Designing an antibody Fv against a bacterial mRNA interferase

The site on this bacterial mRNA interferase posed a mixed chemical problem. Its strands and loops placed nonpolar side chains beside charged groups and exposed backbone, so a binder had to cover greasy surface without leaving polar atoms unpaired.

Target sequence: MAEIEIWRGDIVLVDLSGALGGEKKNDASIGARPCVVVQNDGGNRASPLTIVAPLNDAKQYKGYPTQVQVTPQDGVQKDCIVDCGHLRNIDRDARIQKWLGRLSAAAMTRVNEALKASLGL

Starting Fv: VH: QVQLVQSGAEVKKPGSSVKVSCKASGYTFTDYNINWVRQAPGQGLEWMGEIIPALGITYYNEKFKAKATITADKSTSTAYMELSSLRSEDTAVYYCARNLSKPFDAFGYWGQGTTVTVSS VL: DIQMTQSPSSLSASVGDRVTITCRASQDIIRFLNWYQQKPGKAPKLLIYYTKKLQSGVPSRFSGSGSGTDFTFTISSLQPEDIATYFCQQNGGLSITFGGGTKVEIK

Structure prediction before any mutation:
Amino acid sequence: MAEIEIWRGDIVLVDLSGALGGEKKNDASIGARPCVVVQNDGGNRASPLTIVAPLNDAKQYKGYPTQVQVTPQDGVQKDCIVDCGHLRNIDRDARIQKWLGRLSAAAMTRVNEALKASLGL
Amino acid sequence: QVQLVQSGAEVKKPGSSVKVSCKASGYTFTDYNINWVRQAPGQGLEWMGEIIPALGITYYNEKFKAKATITADKSTSTAYMELSSLRSEDTAVYYCARNLSKPFDAFGYWGQGTTVTVSS
Amino acid sequence: DIQMTQSPSSLSASVGDRVTITCRASQDIIRFLNWYQQKPGKAPKLLIYYTKKLQSGVPSRFSGSGSGTDFTFTISSLQPEDIATYFCQQNGGLSITFGGGTKVEIK
């Protein structure tokens, strides 16, 4: 079976079971966590791992430079936040359950700035 | 070899309900997703919804959200779809289908279909 | 929802003819477009996924192309066993939608 590729900016449903302490965990109302793929595509092709930023409920917005507000115009199902403050390295095959869409180029530009803030770059 | 075997044809009266089964074999049930697709007589294909059995998560086509309830039983490797408050326009063939590879929804494997006929 | 406009709705062609079917999506679906064959009384059969990848066991006379919103399915040399209805299907959004189908007959 040929495997179809996951790309940077993809929105994916991730199983974050086994999260500890303050780590981002599954959304109780969904049973998993929607996330945005933020790892560069060279890494996405060369490694079984990728890096994701979780999507949080819009009510969790606190104005942090690591939070990006997104709307259905950006490719998400409802108003929510890309949380670049809680990045997660994950095994693609083990944790990604469903491809949900792709974030708009405009939203990814804002995500890039939030990632710089998160990582001190 | 991957197989999806569905329950037999049903003839139902308006207002009743029906539960269609889809028993999977030849693969690890929780590694793939099950989708339901209907085809009314002489018509095209309509996606109804998807279940992710590993997590028990469902996604519905909004058109069918009040009509259909999709479930799975991991212990028997069986997916179900229950249709409620049946009307004559619910007469159709109902298919279950498995995605070709997680996480994408190209449907590589199909059940044989279950004909549900709703008549008074 | 992403609407899929498939054309033509039916066609007749001779054995050996090149057959072309098109689908247009109402919005950009990248390459998330799949093609199915359905014979009367049977379940659909996946022929092509991700625009142009051939499913295992599918003859090479079947092919697909396109990207974004415009997609094409081709049978390079129509055979008698290719009499069927063909459907496109997008998986480039949260919902799944199928094209209206193209009934292919032999003259």

Residues are numbered sequentially along each chain, not by an antibody convention. Every structure and every effect on binding came from calculation, not experiment.

In the starting model, heavy-chain Glu50 and Asp105 formed salt bridges with target Lys98, while heavy-chain Asn33 and Lys102 hydrogen-bonded to target Gln97. In CDR-H3, Pro103 paired its backbone with that of target Trp99, and Phe104 lay against target Ile4, Ile6 and Trp99. Each variant was made from the best design so far, called the working design.

1. Heavy-chain I57Y, in CDR-H2, was predicted to bind better. Isoleucine had touched target Gly31, whereas tyrosine rested on Ser29 and Ile30 of the same loop, which its broad ring probably covered more fully. Nearby, heavy-chain Leu55 traded target Asp15 for Ala32. This variant became the working design.

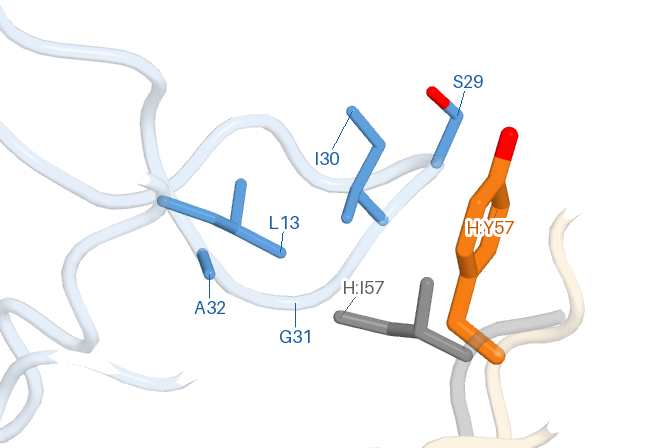
Heavy-chain I57Y near target Ser29, Ile30 and Gly31, with the old side chain gray, the new one orange and target residues blue. Only one of the repeated predictions is pictured each time, with dashes for its possible hydrogen bonds; some don't hold up in repeat predictions, and the text doesn't count them.

2. Heavy-chain Y57K/K102F with light-chain G93K gave a large predicted loss. The complex could not be modelled reliably, so new contacts were unknown. The substitutions removed the ring on the target loop and the amine at target Gln97, and put a long cation in CDR-L3, but their effects could not be separated.

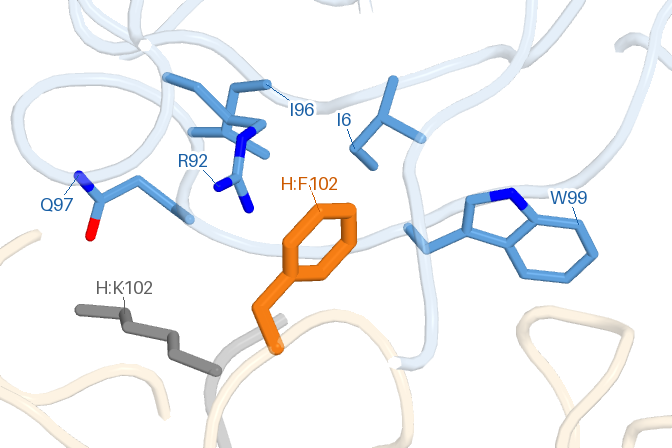
Heavy-chain K102F, overlaid on the earlier pose, near target Ile96, Gln97 and Trp99.

3. Heavy-chain I52V/K102G/P103G was strongly disfavored by the calculation, and no trustworthy binding geometry emerged. The original residues had together contacted the target from Ile96 to Trp99. Adjacent glycines remove side-chain surface and loosen a loop, which may have made CDR-H3 harder to hold against that strand.

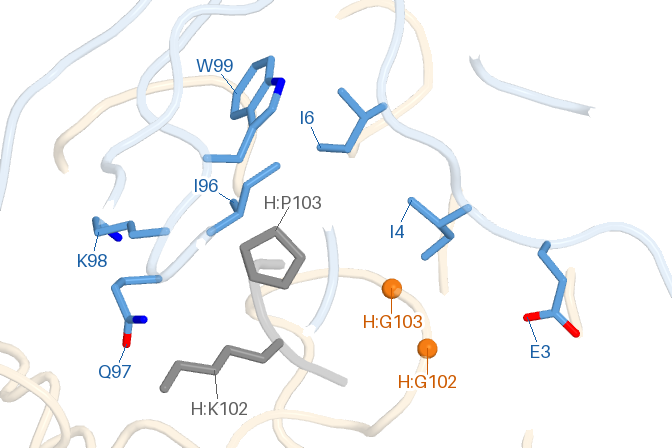
Heavy-chain K102G/P103G, overlaid on the earlier pose, beside target Ile96 through Trp99.

4. Heavy-chain Y57F/F104Y with light-chain F32R was inferior by the score. The CDR-L1 arginine kept contact with target Trp99, added a salt bridge to Asp10 and bonded to the Glu5 backbone. However, heavy-chain Tyr104 retained only target Trp99, Phe57 shifted to target Leu13 and Ala32, and the hydrogen bonds to the target backbone at Gln97 and Trp99 disappeared. The new polar contacts apparently did not repay those losses.

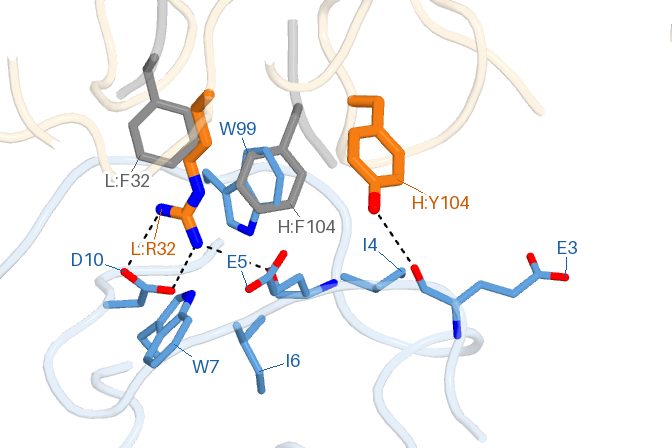
Light-chain F32R and heavy-chain F104Y with target Ile4, Glu5, Asp10 and Trp99.

5. Heavy-chain P103I alone was predicted to bind far worse. Proline had nestled against target Ile96, Lys98 and Trp99 and made a backbone hydrogen bond to the last. Its ring may have favored the loop shape needed for that pairing, although the variant yielded no dependable structure to check.

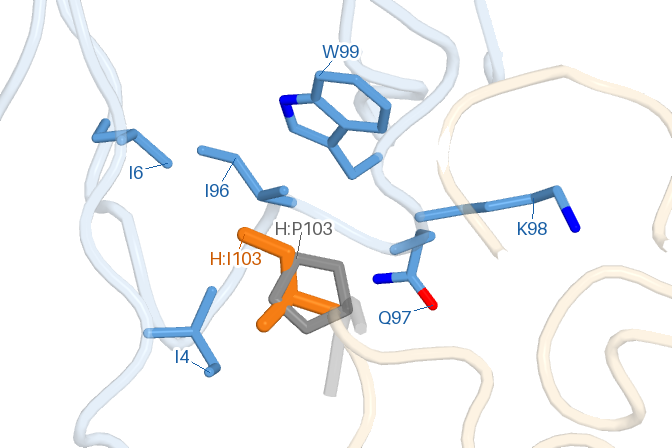
Heavy-chain P103I beside target Ile96, Lys98 and Trp99.

6. Heavy-chain I52G/Y59V with light-chain G93S was a much poorer predicted binder. Both CDR-H2 residues had flanked target Lys98, with the tyrosine also reaching Leu13 and Leu100. Their smaller replacements made no lasting contact, and the serine only grazed target Trp99. Stripping the nonpolar surroundings of the lysine was a plausible cause.

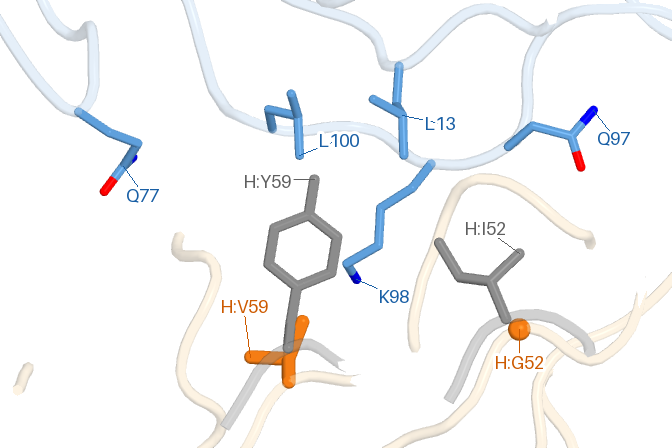
Heavy-chain I52G/Y59V around target Leu13, Lys98 and Leu100.

7. Heavy-chain F104Y, now on its own, produced a predicted loss. Tyrosine stayed on target Ile4 and Trp99 and gained a hydrogen bond to the Glu5 backbone, but lost Ile6. A hydroxyl must shed water to enter a nonpolar patch, and the new bond probably failed to cover that cost and the altered packing.

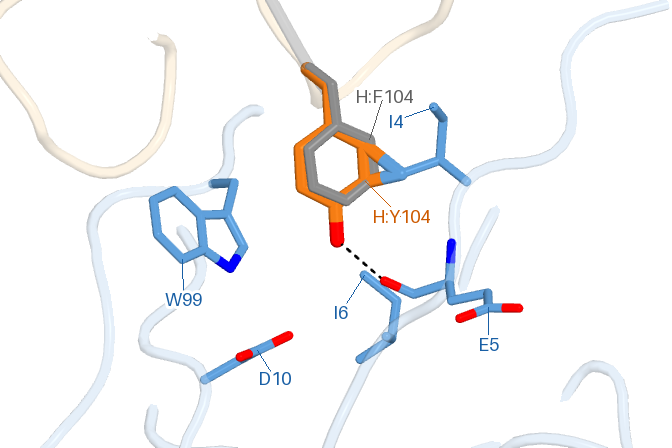
Heavy-chain F104Y among target Ile4, Glu5, Ile6 and Trp99.

8. Heavy-chain S101T with light-chain F32H/L94I was superior by the score. Threonine reached target Ala2, where serine had lacked a stable partner, and histidine preserved the ring contact with target Trp99. In CDR-L3, isoleucine touched target Lys98 and Leu100 as well as Gln77. Added packing seemed the likely benefit, though no single substitution could be credited. All three entered the working design.

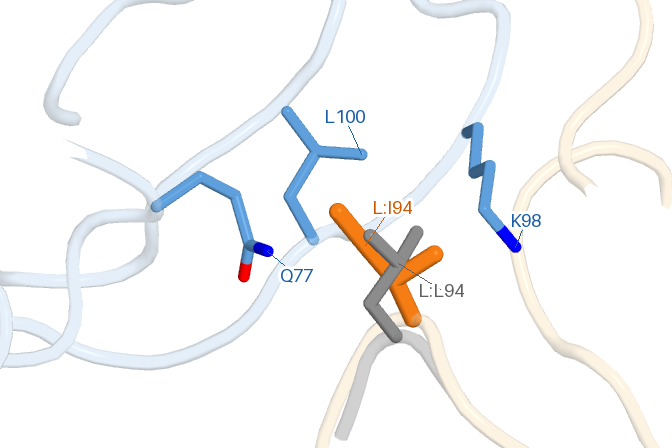
Light-chain L94I with target Gln77, Lys98 and Leu100.

9. Heavy-chain P103I with light-chain I30R/T51A was disfavored by the calculation. Here heavy-chain Ile103 kept the backbone pairing and touched more of the target, yet heavy-chain Asn33 and Lys102 lost their hydrogen bonds to target Gln97. The arginine paired with target Asp10 but approached the like-charged Arg102, while the alanine stayed off the interface. Wider contact did not ensure a better fit.

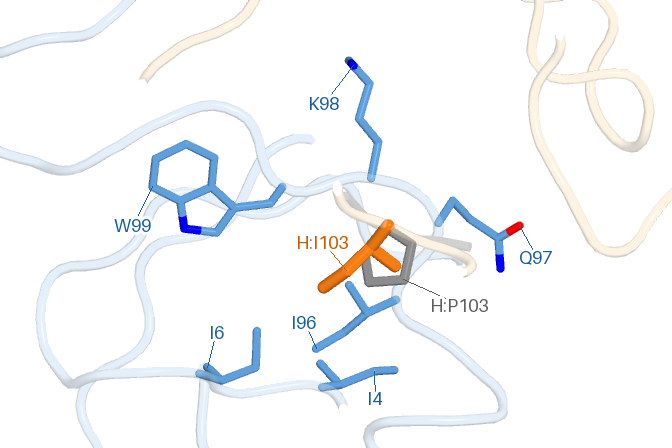
Heavy-chain P103I against target Ile4 and Ile96 through Trp99.

10. Heavy-chain P103L with light-chain H32F/I94L was far inferior by the score and could not be placed on the target with confidence. The light-chain substitutions merely restored residues present in earlier, well-defined complexes, so suspicion fell on the loss of proline, although this variant did not isolate it.

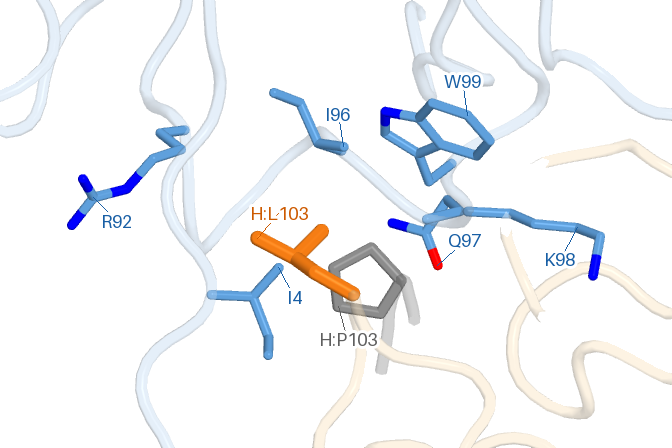
Heavy-chain P103L near target Ile96, Gln97, Lys98 and Trp99.

11. Heavy-chain D105T with light-chain I30M/Y49W was predicted to bind worse. Methionine kept the contacts with target Trp99 and Arg102, and the framework tryptophan reached target Glu3 as well as Ala2. Threonine reduced a salt bridge with target Lys98 to a hydrogen bond, and heavy-chain Lys102 lost its bond to target Gln97. Weaker polar pairing probably outweighed the added contacts.

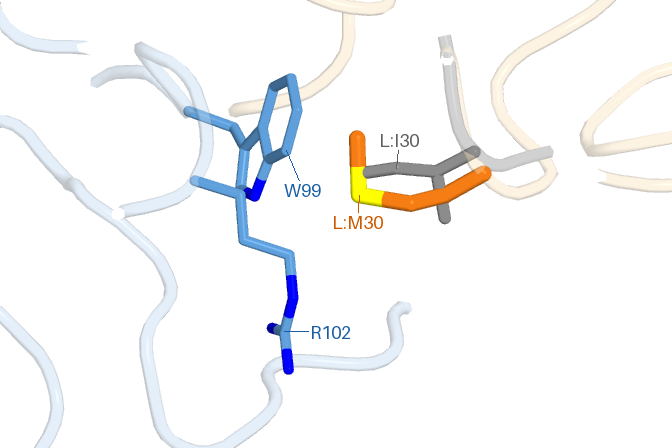
Light-chain I30M beside target Trp99 and Arg102.

12. Heavy-chain N33Q, in CDR-H1, made a poorer predicted binder. Asparagine had hydrogen-bonded to the backbone of target Gln97, whereas glutamine only brushed Gln97 and Lys98. The neighboring bond from heavy-chain Lys102 also vanished. One extra methylene apparently carried the same amide out of position.

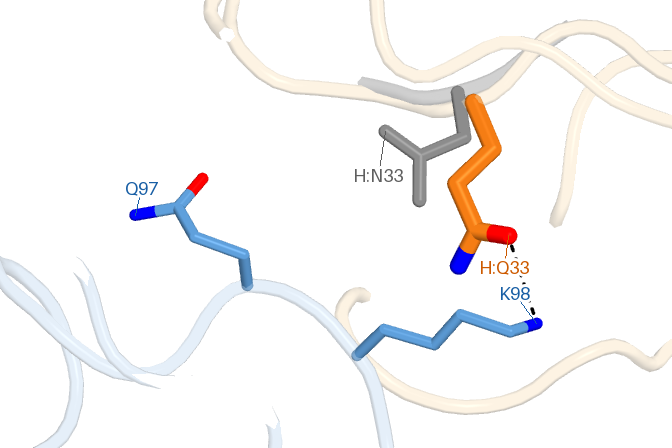
Heavy-chain N33Q with target Gln97 and Lys98.

13. Heavy-chain K102R with light-chain Y50F/G92Y left predicted binding about the same. Arginine bonded to the target backbone at Asp93 and Ile96 in place of the bond to Gln97. The new tyrosine leaned on target Trp99, and the phenylalanine found no steady partner. Packing lost elsewhere, including that of heavy-chain Phe104 on target Ile4, may have cancelled the gains. The working design was unchanged.

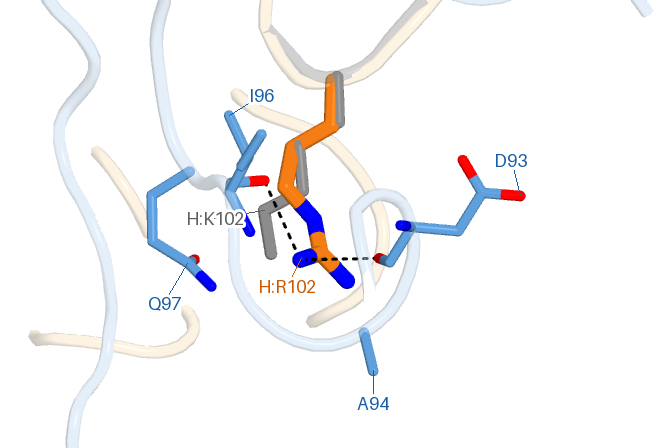
Heavy-chain K102R near target Asp93, Ile96 and Gln97.

14. Light-chain I30R alone brought a large predicted loss. Isoleucine had lain against target Trp99 and Arg102. Arginine exchanged Trp99 for target Trp7 and formed a salt bridge with Asp10, but set its positive charge near Arg102, so repulsion was a plausible cost. The contacts did not explain why the same arginine did less harm in variant 9.

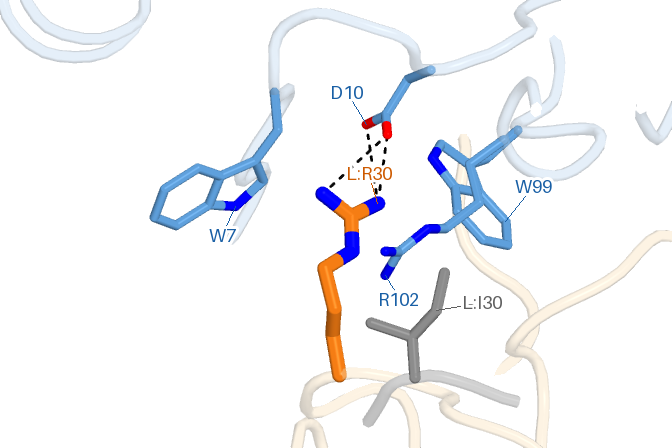
Light-chain I30R among target Trp7, Asp10, Trp99 and Arg102.

15. Heavy-chain F104W with light-chain I30F/G93S was disfavored by the calculation. Tryptophan lost the hold that heavy-chain Phe104 had on target Ile4, Ile6 and Trp99, perhaps because it was too bulky. Light-chain Phe30 touched target Trp7 instead of Trp99 and Arg102, and the serine remained peripheral.

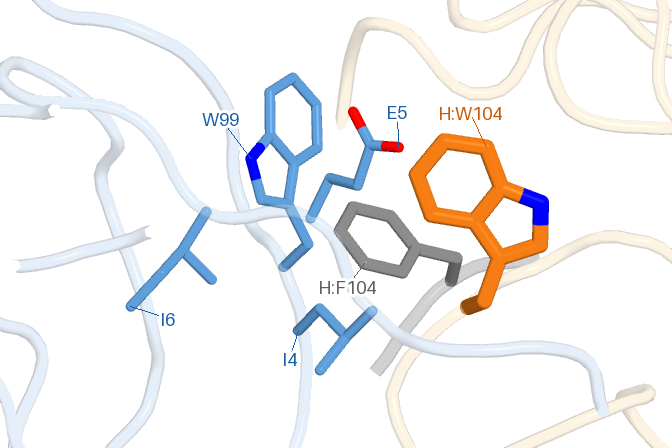
Heavy-chain F104W with target Ile4, Ile6 and Trp99.

The best design overall was variant 8, carrying heavy-chain I57Y/S101T and light-chain F32H/L94I. It was predicted to bind far better than the start, and its interface was modelled with confidence.

Final Fv: VH: QVQLVQSGAEVKKPGSSVKVSCKASGYTFTDYNINWVRQAPGQGLEWMGEIIPALGYTYYNEKFKAKATITADKSTSTAYMELSSLRSEDTAVYYCARNLTKPFDAFGYWGQGTTVTVSS VL: DIQMTQSPSSLSASVGDRVTITCRASQDIIRHLNWYQQKPGKAPKLLIYYTKKLQSGVPSRFSGSGSGTDFTFTISSLQPEDIATYFCQQNGGISITFGGGTKVEIK

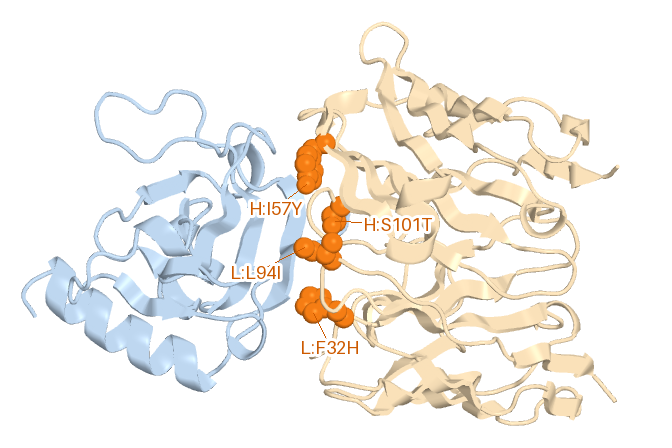
The final complex, with the target pale blue, the binder pale orange and side chains that differ from the start as orange spheres.

The predictions favored a binder anchored on the target strand from Gln97 to Trp99. On the heavy chain, this meant a short amide at 33, proline at 103 for backbone pairing, a long basic donor at 102, and phenylalanine at 104 against target Ile4, Ile6 and Trp99. Target Lys98 was best served by acids at heavy-chain 50 and 105 and by substantial packing side chains at 52 and 59.

At the rim, the calculation favored heavy-chain Tyr57 and light-chain Ile30 and, as a group, heavy-chain Thr101 with light-chain His32 and Ile94. It argued against replacing the proline, enlarging the ring at heavy-chain 104, trimming the residues around target Lys98, placing a cation beside target Arg102, or gaining new contacts at the expense of the hydrogen bonds to the strand's backbone.